Client: Which surface of the target does this antibody Fv cover? The target is a putative cation-transporting ATPase from Bdellovibrio, possibly a single domain of it.

Target sequence: MKKLLAVTALLLSQTALAETITYEVEGMHCGSCAKSIKAQVCKMDGLEKCDVTVGKVIVSPKAGSTISQDQIQAAISKAGEYKIINSSKSK

Starting design: VH: EVQLVQSGAEVKKPGSSVKVSCKASGYTFTKYAIHWVRQAPGQGLEWIGEIITRRGYTKYNQKFKDRATLTVDKSTSTAYMELSSLRSEDTAVYYCARYVAISGGPILDVWGQGTLVTVSS VL: DIQMTQSPSSVSASVGDRVTITCKASQSVDDFLAWYQQKPGKSPKLLIYKFVGPQSGVPSRFSDSGSGTDFTLTISSLQPEDFATYFCQQTYGDPLTFGGGTKVEIK

Consultant: It covers the target's loop around His29 and Cys30, the adjoining helix from Gly31 to Lys35, and nearby Glu26, Val54, Glu81 and Lys83. The structures and effects described here all come from computational prediction, with nothing measured. I call binder residues heavy or light, numbered sequentially along each chain.

Client: What does changing heavy alanine 101 to isoleucine do?

Consultant: Predicted affinity stays about the same. Both side chains rest against target Val54 from CDR-H3, so the extra bulk finds no new partner. The starting design is kept.

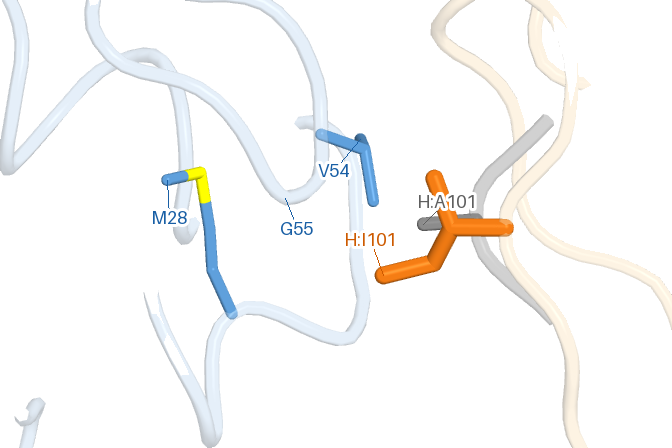
Heavy alanine 101 to isoleucine, with the old side chain gray, the new one orange, and target Met28, Val54 and Gly55 blue. Throughout, dashed lines are the polar contacts of just the one model drawn; a bond that most other predictions lack is treated as absent in the text.

Client: And heavy alanine 101 to isoleucine together with light leucine 96 to tyrosine?

Consultant: This variant is predicted to bind better, and both replacements carry forward. Light position 96, in CDR-L3, shifts its contact from target His29 to Cys30. Target His29 also loses heavy Lys59, heavy Pro106 and light Asp94 but gains heavy Ile52, while heavy Arg55 settles against target Glu26. Since the isoleucine alone is neutral, the gain probably comes from the tyrosine or the pairing.

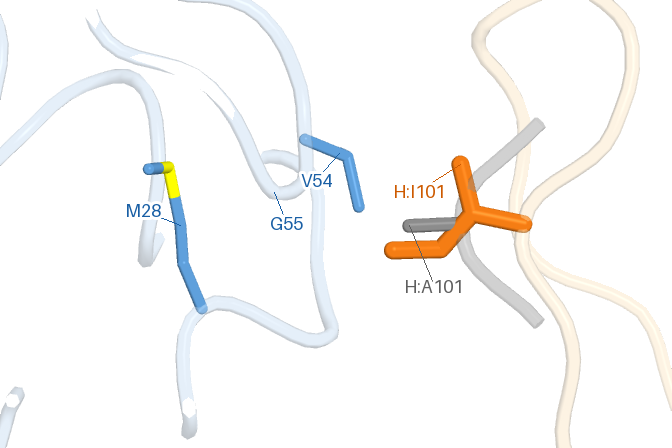
Heavy alanine 101 to isoleucine, beside target Met28, Val54 and Gly55.

Client: What about heavy isoleucine 52 to arginine?

Consultant: Predicted affinity decreases. The isoleucine, in CDR-H2, lies against target Glu26 and His29. Arginine keeps His29, reaches Gly27 and hydrogen bonds to the Glu81 backbone, but leaves Glu26. A compact hydrophobic side chain may fit better beside the already positive heavy Arg54 and Arg55.

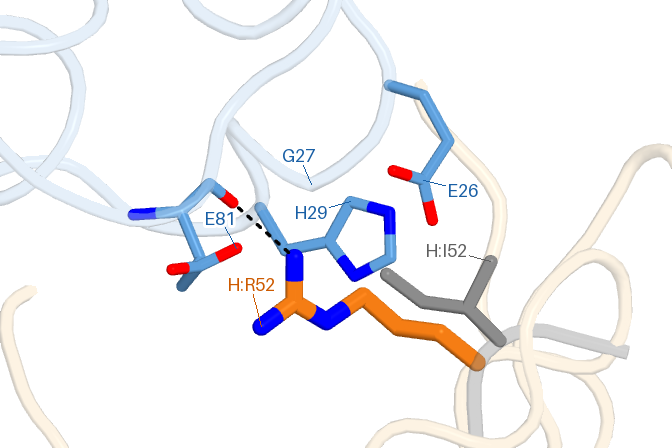
Heavy isoleucine 52 to arginine, with target Glu26, Gly27, His29 and Glu81.

Client: How does light phenylalanine 32 to threonine fare?

Consultant: It is expected to reduce affinity. The CDR-L1 ring spans target Gly31 and Val54, whereas threonine only grazes Gly31. Glycine leaves the helix backbone exposed, and a broad ring probably covers it better.

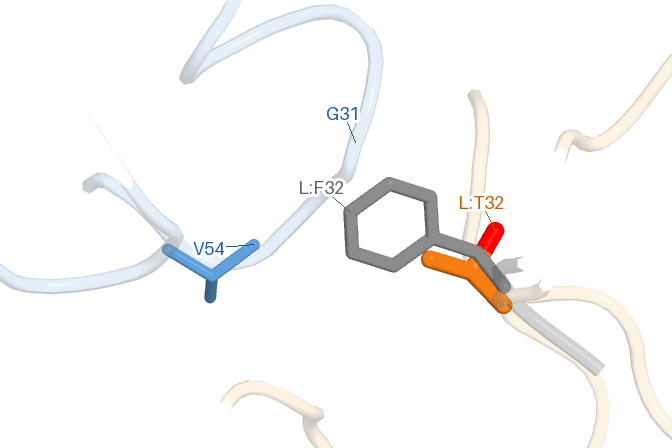
Light phenylalanine 32 to threonine, near target Gly31 and Val54.

Client: And light tyrosine 92 to leucine?

Consultant: That variant is predicted to bind far worse. The CDR-L3 tyrosine hydrogen bonds through its backbone to target Gly31 and Ser32, and lies against both and Lys35. The leucine variant cannot be placed reliably, so its contacts offer no explanation.

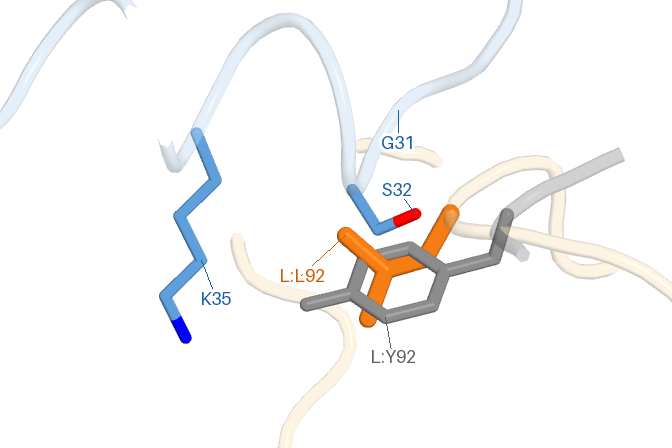
Light tyrosine 92 to leucine, with target Gly31, Ser32 and Lys35.

Client: What happens with heavy proline 106 to glycine?

Consultant: Predicted affinity increases, making this the best design so far. The proline touches target Val54, while glycine has no lasting contact, but heavy Ile101 now reaches target His29. Removing the rigid ring may let CDR-H3 settle more favorably.

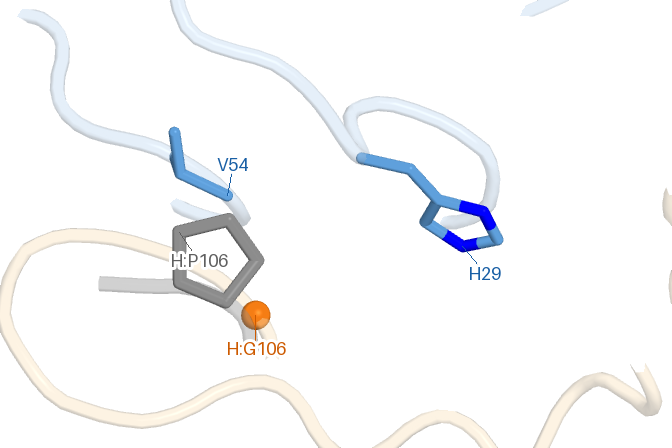
Heavy proline 106 to glycine, near target His29 and Val54.

Client: What about light phenylalanine 32 to histidine?

Consultant: Predicted affinity decreases sharply. No dependable binding arrangement emerges to compare with phenylalanine's contacts on target Gly31 and Val54. Histidine is aromatic but smaller and more polar, which suggests that a ring alone is insufficient.

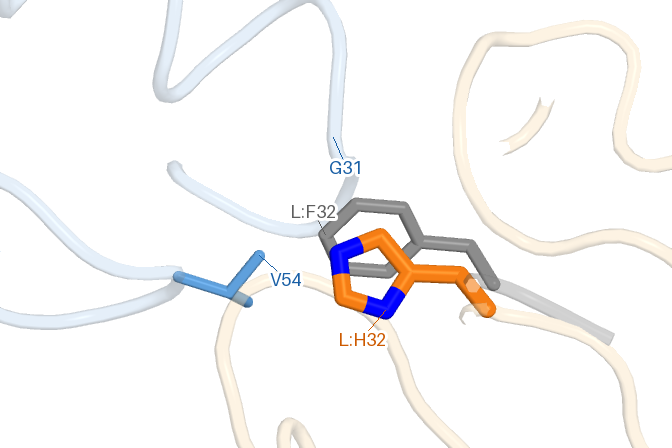
Light phenylalanine 32 to histidine, overlaid on the earlier design's pose, with target Gly31 and Val54.

Client: How does light tyrosine 92 to leucine do now that heavy Gly106 is present?

Consultant: Again it is predicted to bind far worse. Here leucine keeps the backbone hydrogen bonds and packing with target Gly31 and Ser32, but lacks the tyrosine's hydrogen bond to Lys35. The side chain itself therefore seems to matter, perhaps through its reach and hydroxyl.

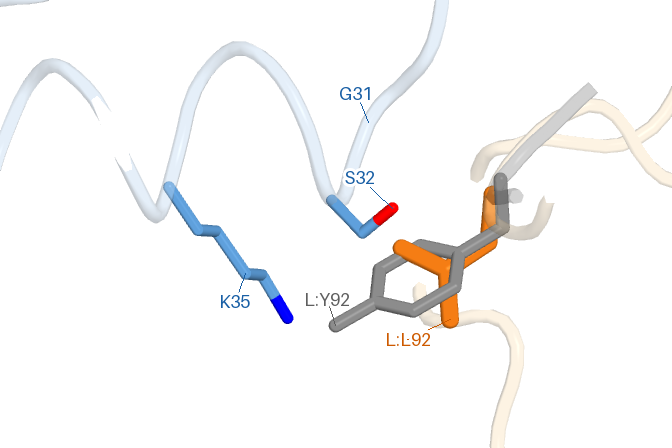
Light tyrosine 92 to leucine, beside target Gly31, Ser32 and Lys35.

Client: And heavy isoleucine 52 to arginine in this background?

Consultant: It is expected to reduce affinity greatly. Isoleucine still meets target Glu26 and His29, while the arginine variant's placement is uncertain. Both arginine variants suggest that a long, charged side chain suits this spot poorly.

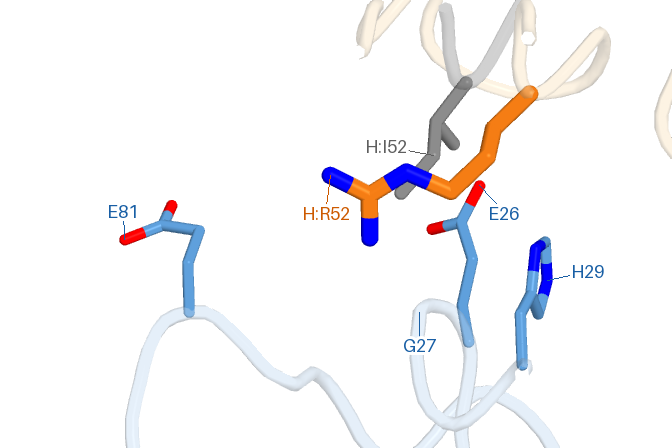
Heavy isoleucine 52 to arginine, among target Glu26, Gly27, His29 and Glu81.

Client: What does light tyrosine 96 to serine do?

Consultant: The variant is predicted to bind worse. Serine gives up the contact with target Cys30 and finds no stable substitute, and heavy Ile52 and Ile101 both lose target His29. The tyrosine may help seat that loop against both chains.

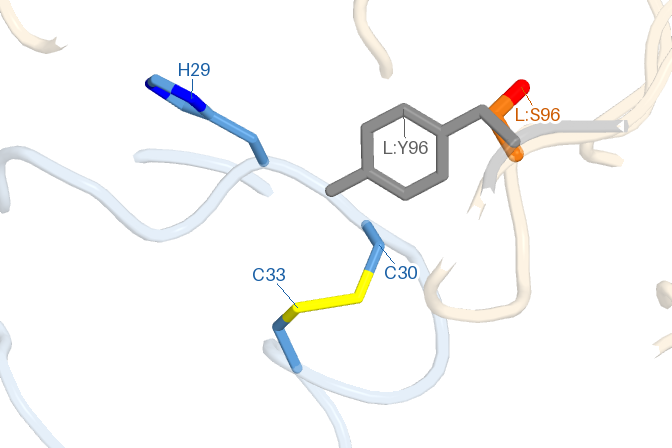
Light tyrosine 96 to serine, with target His29, Cys30 and Cys33.

Client: And light phenylalanine 32 to leucine?

Consultant: Predicted affinity decreases steeply, and the complex is too uncertain to read contacts from. Taken with threonine and histidine, this suggests that target Gly31 and Val54 favor a partner that is large, flat and nonpolar all at once.

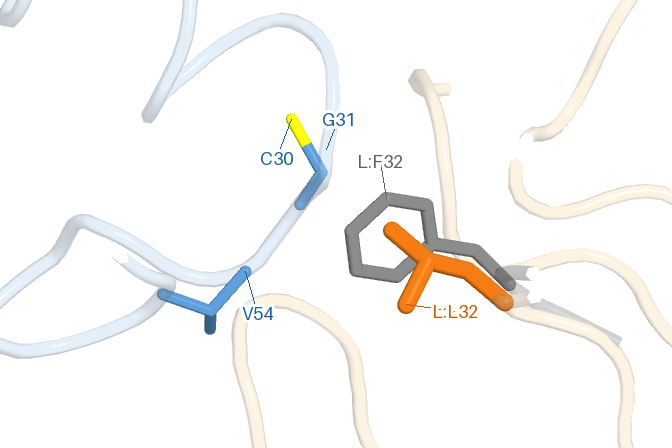
Light phenylalanine 32 to leucine, overlaid on the earlier design's pose, with target Cys30, Gly31 and Val54.

Client: How about heavy arginine 55 to histidine?

Consultant: This replacement is expected to reduce affinity substantially. The CDR-H2 arginine forms a salt bridge with target Glu26, lies along Lys83 and hydrogen bonds to the Glu81 backbone. Histidine only touches and hydrogen bonds to Glu26, probably because it is shorter and mostly uncharged.

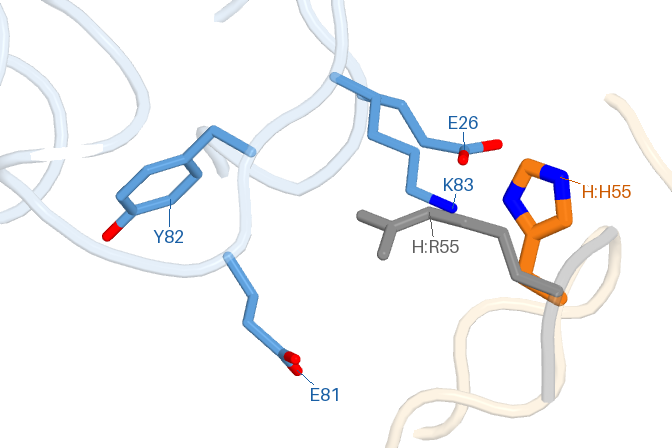
Heavy arginine 55 to histidine, with target Glu26, Glu81, Tyr82 and Lys83.

Client: What of heavy arginine 55 to serine combined with heavy tyrosine 99 to glutamate?

Consultant: The resulting variant is predicted to bind far worse. It removes the arginine that pairs with target Glu26, and the CDR-H3 tyrosine that contacts target His29 and hydrogen bonds to its backbone. No trustworthy arrangement results, and the loss cannot be assigned to either replacement alone.

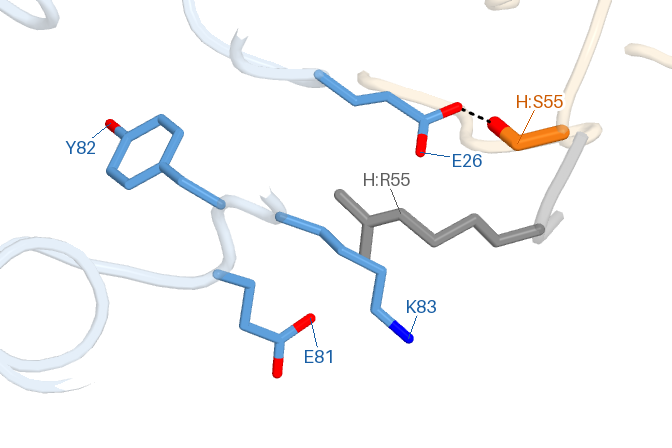
Heavy arginine 55 to serine, near target Glu26, Glu81, Tyr82 and Lys83.

Client: And light tyrosine 96 to tryptophan?

Consultant: Predicted affinity decreases greatly. Tryptophan meets target His29 instead of Cys30. Heavy Lys59 gains target His29 and heavy Gly104 gains a backbone hydrogen bond to target Val54. However, heavy Ile52 leaves His29, heavy Arg54 loses its packing against target Glu26, and heavy Arg55 loses its bond to target Glu81. The larger ring may push CDR-H2 out of position.

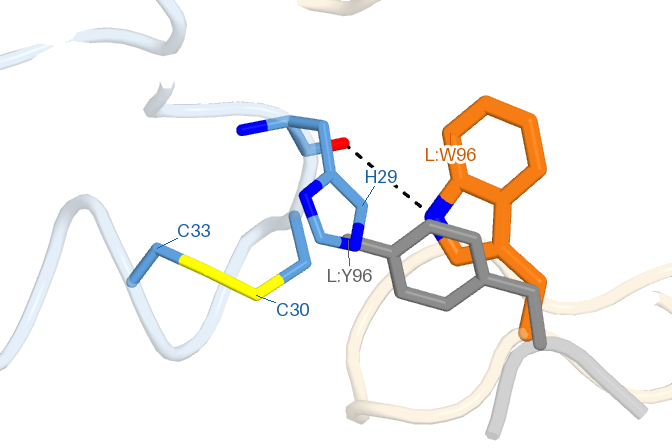
Light tyrosine 96 to tryptophan, beside target His29, Cys30 and Cys33.

Client: What about light aspartate 94 to phenylalanine?

Consultant: It is expected to enhance affinity, and it carries forward. In the best design so far, this CDR-L3 aspartate has no persistent partner, whereas phenylalanine lies across target His29, Cys30 and Cys33. Light Tyr96 trades Cys30 for a hydrogen bond to the His29 backbone, and heavy Ile52 and Ile101 lose His29. Covering the histidine and the fairly nonpolar cysteines with a ring plausibly outweighs those losses.

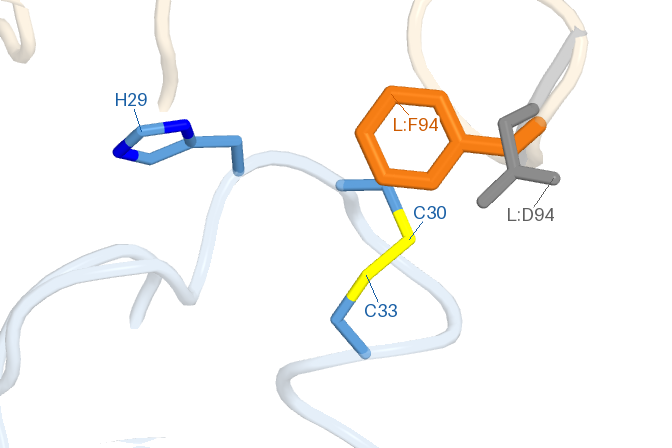
Light aspartate 94 to phenylalanine, with target His29, Cys30 and Cys33.

Client: Which design is best overall?

Consultant: The one combining heavy Ile101 and Gly106 with light Phe94 and Tyr96. It is predicted to bind far better than the starting design, with a confidently modelled interface.

Final design: VH: EVQLVQSGAEVKKPGSSVKVSCKASGYTFTKYAIHWVRQAPGQGLEWIGEIITRRGYTKYNQKFKDRATLTVDKSTSTAYMELSSLRSEDTAVYYCARYVIISGGGILDVWGQGTLVTVSS VL: DIQMTQSPSSVSASVGDRVTITCKASQSVDDFLAWYQQKPGKSPKLLIYKFVGPQSGVPSRFSDSGSGTDFTLTISSLQPEDFATYFCQQTYGFPYTFGGGTKVEIK

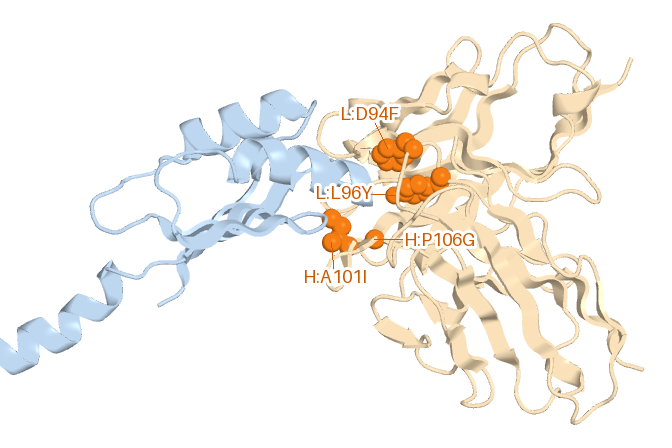
The whole final complex, with the target pale blue, the binder pale orange and side chains that differ from the start as orange spheres.

Client: So what does this target want from a binder?

Consultant: The predictions favor aromatic side chains around the target's stretch from His29 to Lys35: light Phe32 over Gly31 and Val54, light Tyr92 reaching Lys35, light Phe94 over the cysteines, and light Tyr96 at the His29 backbone. At target Glu26, they favor compact, hydrophobic heavy Ile52 beside long, positive heavy Arg55. Glycine is preferred to proline at heavy 106.

Heavy Glu50 and Tyr99 also hold target His29, while heavy Arg54 and light Asp30 form salt bridges with target Glu26 and Lys35 respectively, though no variant isolates their contributions.

The predictions argue against arginine at heavy 52, histidine at heavy 55, smaller or more polar residues at light 32, leucine at light 92, and either serine or tryptophan at light 96.